The target is the N-terminal domain of a UDP-glucose/GDP-mannose dehydrogenase family protein, and the binder is an antibody Fv that sits on a patch of its helices and neighbouring loops. All structures and binding outcomes here come from computation, and none has been measured.

Target sequence: MVTKICGIGAGYVGGSTLSVIAKYCPEIQVTIVDISQKLIDQWNSDVLPIYEPGLDEIVHKVRGKNLFFSTDVDNAIDQAEVIFISVDTPTKKYGMGQVSI

Starting heavy and light chains: VH: EVQLQESGPSLVKPSQTLSLTCSVTGDTSTILSWSWIRKFPGNKLEYMGYISYLGITNYHPSLKSRISITRDTSKNQYYLQLNSVTTEDTATYYCASEDEFVWGAGTTVTVSS VL: DIVLTQSPATLSVTPGDSVSLSCRASQSVRKFLHWYQQKSHESPRLLIKYATTLESGIPSRFSGSGSGTDFTLSINSVETEDFGMYFCQQDYNRILTFGGGTKLEIK

Numbering runs sequentially along each chain, and binder residues are marked heavy or light. The heavy chain covers target K23, P26, E27, Q29, V62, K65, N66 and F68, with heavy E98 forming a salt bridge to K65. The light chain faces target D46 and the helical stretch carrying D56, E57 and H60. Target K61 lies between the two regions.

The first variant, S to K at heavy position 29, is predicted to perform like the starting design. Both serine and lysine only graze target Y24 and P26, so the added charge appears to have no partner. The serine stays.

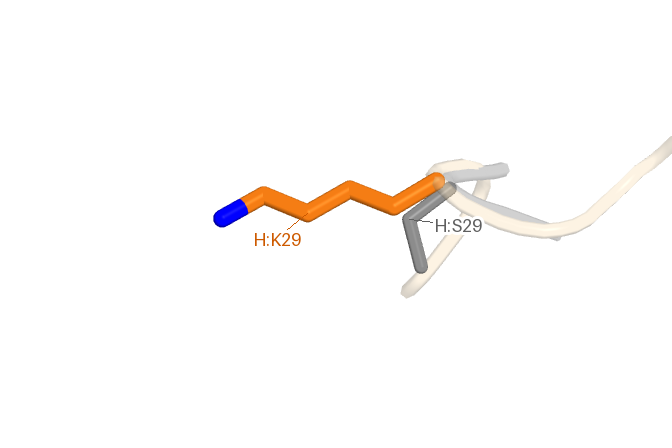
Heavy S to K at position 29, with the old side chain gray and the new one orange; target residues, blue in the close-ups, are too distant to appear here. Dashes in these pictures mark polar contacts in a single prediction; the text counts only contacts that most of the models share.

With Y to R at light position 50, predicted binding is severely impaired. Arginine lies against target E57 as the tyrosine did, and light F32 also reaches E57, but no salt bridge forms. The contacts do not explain so large a loss, and the tyrosine stays.

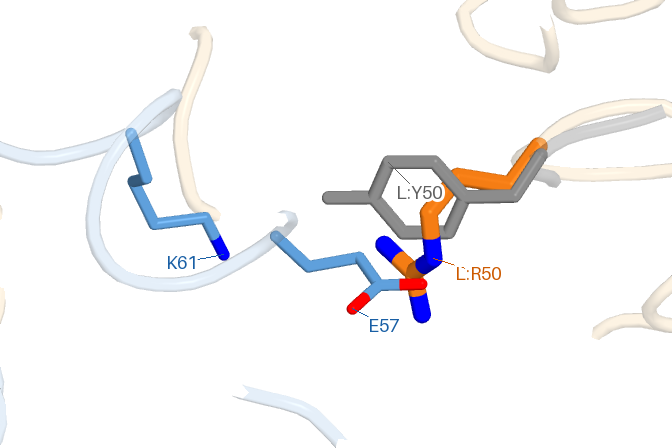
Light Y to R at position 50, beside target E57 and K61.

Combining F to N at light position 32 with Y to P at light position 92 sharply reduces predicted affinity, and the complex can no longer be modelled reliably. Light F32 had rested on target H60, while light Y92 hydrogen-bonded to target D46 and, through backbone, to H60. Losing both rings and constraining a loop with proline could each do harm. Neither substitution is kept.

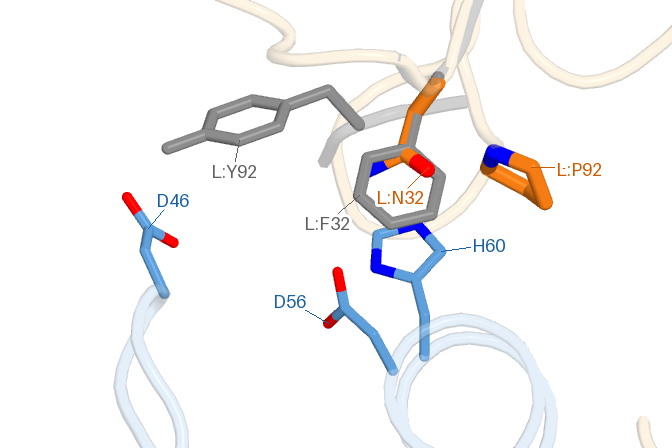
Light F to N at position 32 and Y to P at position 92, overlaid on the earlier pose with target D46, D56 and H60.

A variant with I to V at heavy position 56, F to I at light position 32 and Y to R at light position 50 is expected to bind far less tightly, again with no dependable placement. The original residues lay against target F68, H60 and E57, respectively. The arginine was already costly alone, so this says little about the other two, and all are dropped.

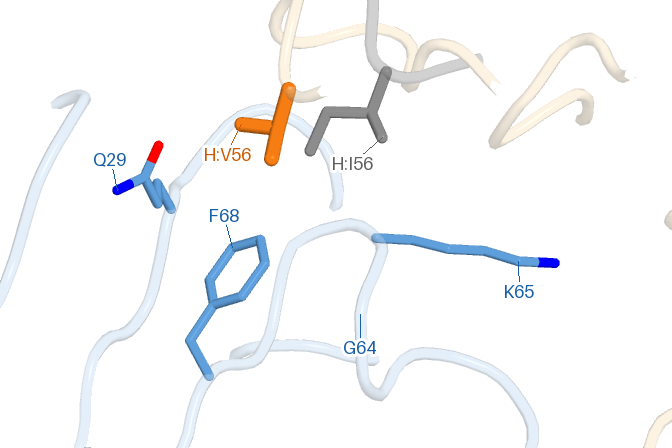
Heavy I to V at position 56, near target Q29, G64, K65 and F68.

Should the binder carry K to H at light position 31, its predicted affinity holds about steady. Salt bridges to target D56 and E57 give way to a hydrogen bond with E57. Light F32 gains contact with both acids, while light D91 and Y92 lose their backbone hydrogen bonds to target H60. The gains and losses may cancel, and the lysine stays.

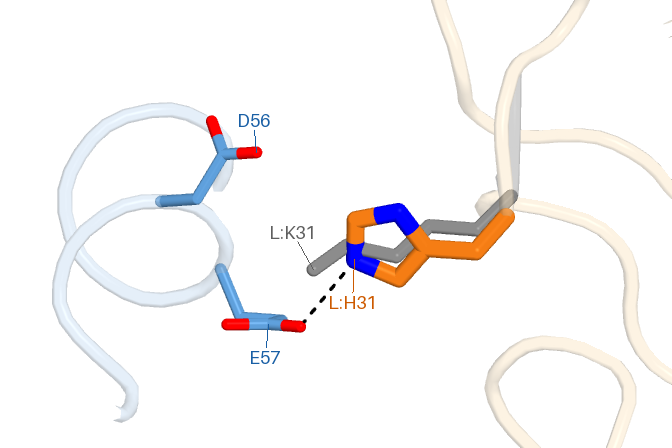
Light K to H at position 31, with target D56 and E57.

The binder bearing L to I at heavy position 32, F to Y at light position 32 and D to E at light position 91 outperforms the starting design in the prediction. Heavy I32 keeps target K23, P26 and V62 and exchanges K61 for K65. Light Y32 still rests on target H60, but now hydrogen-bonds to the side chain and backbone of D56. Light E91, one methylene longer than aspartate, reaches a salt bridge with target K61.

Nearby, heavy E98 takes over the backbone hydrogen bond to K61 from heavy D99, and light K31 loses its salt bridge to D56. The new polar contacts plausibly account for the gain, though no substitution can be credited alone. All three carry forward into the best design so far.

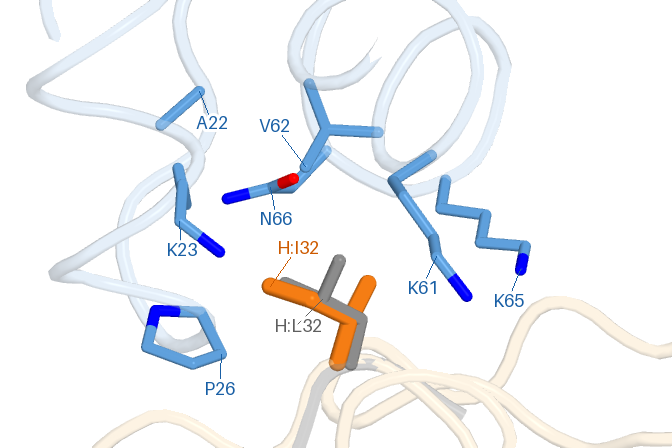
Heavy L to I at position 32, among target A22, K23, P26, K61, V62, K65 and N66.

Changing light R to S at position 30, E to D at position 91 and Y to S at position 92 impairs predicted binding. Light R30 had paired with target D46 and D56, whereas serine makes no lasting contact. D91 gives up the salt bridge to target K61, and S92 only brushes D46 and H60. The shorter side chains seem unable to span the gap, and the variant is set aside.

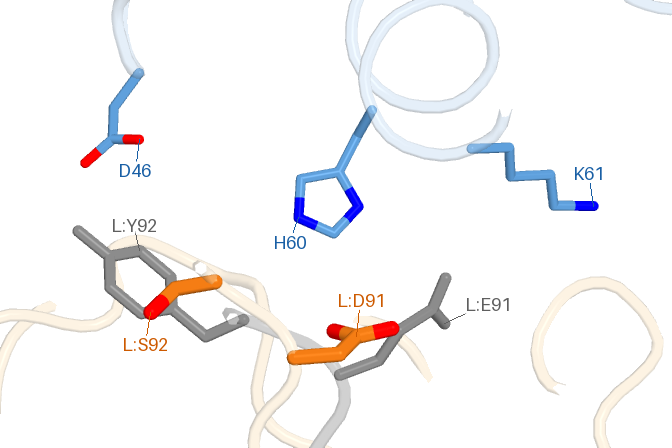
Light E to D at position 91 and Y to S at position 92, with target D46, H60 and K61.

F to Y at heavy position 101 is predicted to enhance affinity. Phenylalanine hardly reached target K61, but tyrosine hydrogen-bonds to it. The added hydroxyl suits a lysine partner and apparently outweighs the packing that light E91 loses against target H60 and K61. Heavy Y101 joins the best design so far.

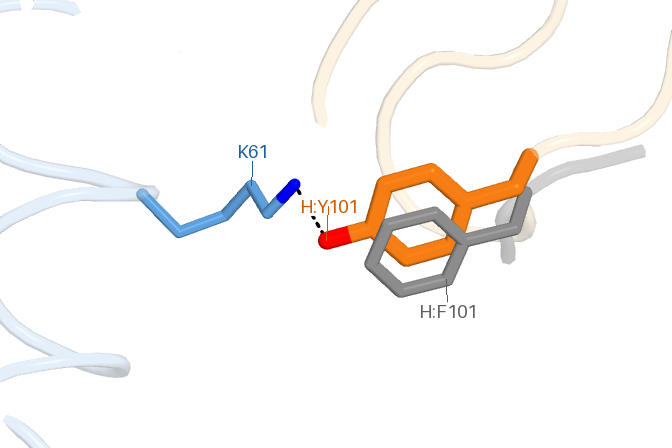
Heavy F to Y at position 101, beside target K61.

Taken together, heavy T to V at position 30, I to W at position 31 and I to E at position 56 are expected to make binding much weaker. Positions 30 and 31 remain at the fringe, near target P26. The clearest change is at 56, where isoleucine lay against target K65 and F68 and glutamate scarcely meets either. That lost nonpolar contact is a likely contributor, and none of the three is kept.

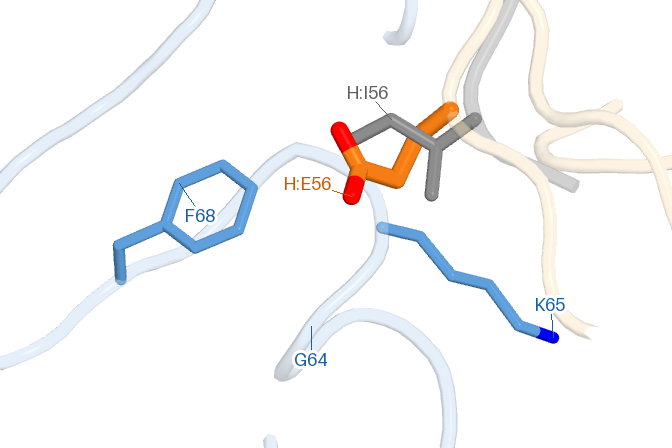
Heavy I to E at position 56, near target G64, K65 and F68.

If the binder takes T to I at heavy position 30, Y to F at light position 32 and Y to E at light position 50, its predicted affinity falls. Heavy 30 stays peripheral. Light F32 touches target E57 and H60 but cannot hydrogen-bond to D56, and light E50 puts a negative charge beside E57. Either light-chain change could be responsible, and the variant is discarded.

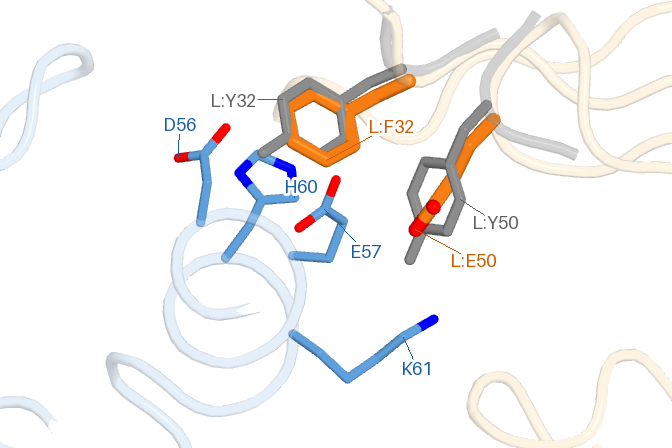
Light Y to F at position 32 and Y to E at position 50, with target D56, E57, H60 and K61.

Tried again in the current background, S to K at heavy position 29 is predicted to perform like the best design so far. Serine skims target Y24 and P26, and lysine only P26, which fits a position at the edge of the site. The serine remains.

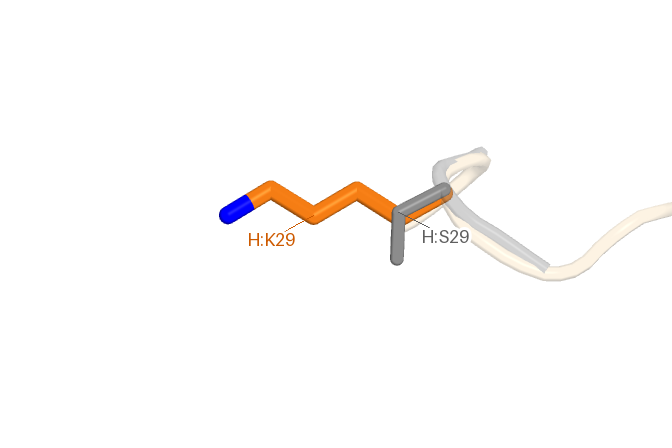
Heavy S to K at position 29, with no target residue near enough to draw.

With D to N at heavy position 99 and R to P at light position 30, predicted binding is badly impaired, and no trustworthy complex emerges. Heavy D99 had little contact with target K61, whereas light R30 held the backbone of D46 and the carboxylate of D56. The proline is therefore the likelier cause, though it is not tested alone. Both are dropped.

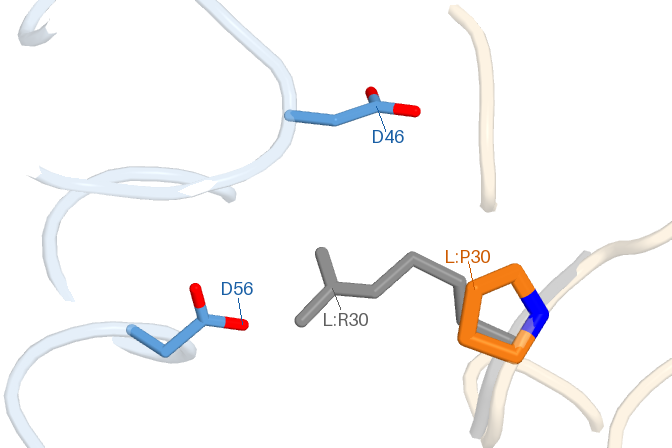
Light R to P at position 30, overlaid on the earlier pose with target D46 and D56.

Y to R at heavy position 50 greatly reduces predicted affinity. Tyrosine lay along target K65; arginine does too, but brings a positive charge next to the lysine's own, and heavy I56 loses its contact with K65. Repulsion is the natural reading, and the tyrosine stays.

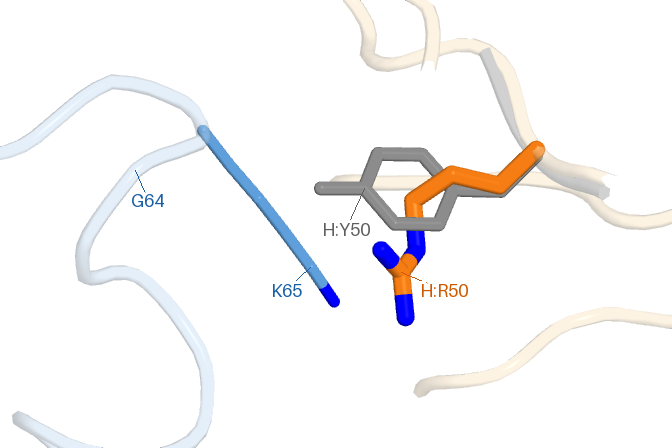
Heavy Y to R at position 50, beside target G64 and K65.

The variant with heavy Y to D at position 53, L to E at position 54 and D to F at position 99 is expected to bind far less tightly, and its position on the target is uncertain. Heavy Y53 had covered target P26 and E27, and L54 had covered E27, Q29 and N66, while D99 was marginal. Two carboxylates near E27 would plausibly trade packing for repulsion. Nothing carries forward.

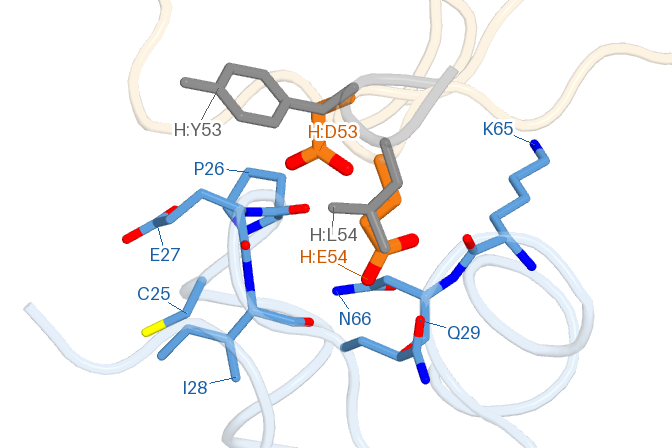
Heavy Y to D at position 53 and L to E at position 54, overlaid on the earlier pose with the target loop around P26 and E27, and with Q29, K65 and N66.

Should the binder carry just L to D at heavy position 54, its predicted affinity drops steeply. Leucine's contacts with target E27, Q29 and N66 shrink to a glancing touch on Q29. Although these neighbours are polar, they seem to offer a surface for leucine to cover, which a short acid cannot do. The leucine stays.

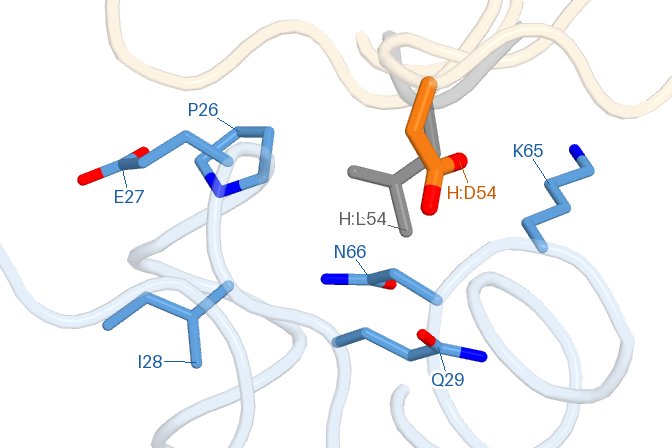
Heavy L to D at position 54, near target E27, Q29 and N66.

The binder bearing I to L at heavy position 31 and K to H at light position 31 is predicted to outperform the best design so far. Heavy 31 only grazes target P26 either way, and light 31 exchanges packing and a salt bridge with target E57 for a hydrogen bond. The contacts do not explain the gain. Histidine alone was neutral in the starting design, so the leucine, the altered background or both may matter. Both substitutions are kept.

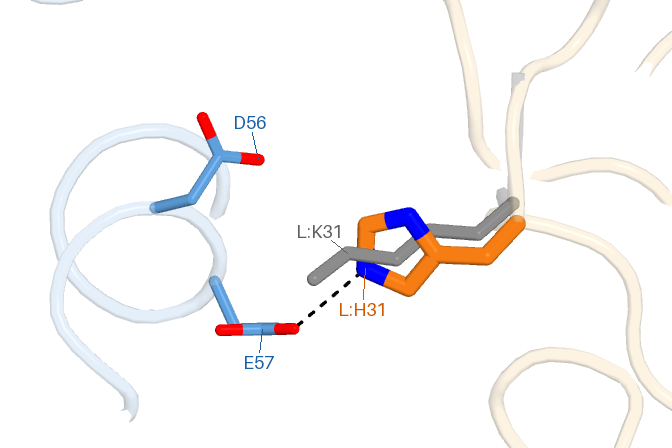
Light K to H at position 31, with target D56 and E57.

This is the best design overall, with heavy L31, I32 and Y101 and light H31, Y32 and E91. It is predicted to bind far better than the start, through a confidently modelled interface.

Final heavy and light chains: VH: EVQLQESGPSLVKPSQTLSLTCSVTGDTSTLISWSWIRKFPGNKLEYMGYISYLGITNYHPSLKSRISITRDTSKNQYYLQLNSVTTEDTATYYCASEDEYVWGAGTTVTVSS VL: DIVLTQSPATLSVTPGDSVSLSCRASQSVRHYLHWYQQKSHESPRLLIKYATTLESGIPSRFSGSGSGTDFTLSINSVETEDFGMYFCQQEYNRILTFGGGTKLEIK

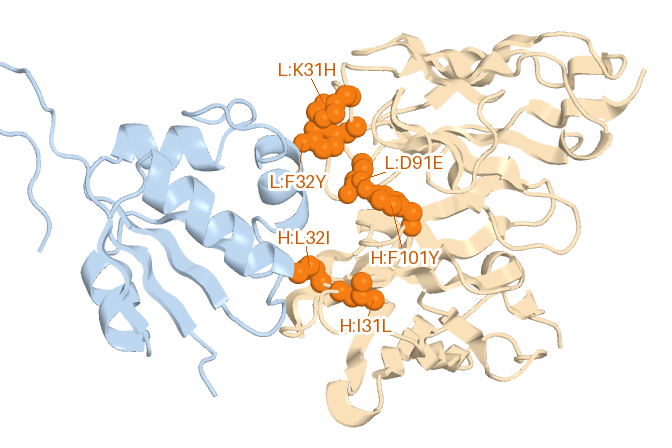
The final complex, target in pale blue and binder in pale orange, with side chains that differ from the start as orange spheres.

The predictions favor a binder that surrounds target K65 with uncharged side chains, heavy I32, S33, Y50, S52 and I56, and meets its charge with heavy E98. They favor aromatic or aliphatic cover from heavy Y53, L54 and I56 over target P26, E27, Q29, N66 and F68. Target K61 is best served by oxygen atoms that can reach it, from heavy Y101 and light E91. Around target D46, D56, E57 and H60, the favored set is light R30, a hydrogen-bonding residue at light 31, and tyrosines at light 32, 50 and 92. Heavy 29 tolerates serine or lysine.

The clearest things to avoid are arginine at position 50 of either chain and aspartate at heavy 54. On evidence from combined substitutions only, the predictions also disfavor acids at heavy 53, heavy 56 and light 50, proline or serine at light 30 and 92, and loss of the ring at light 32.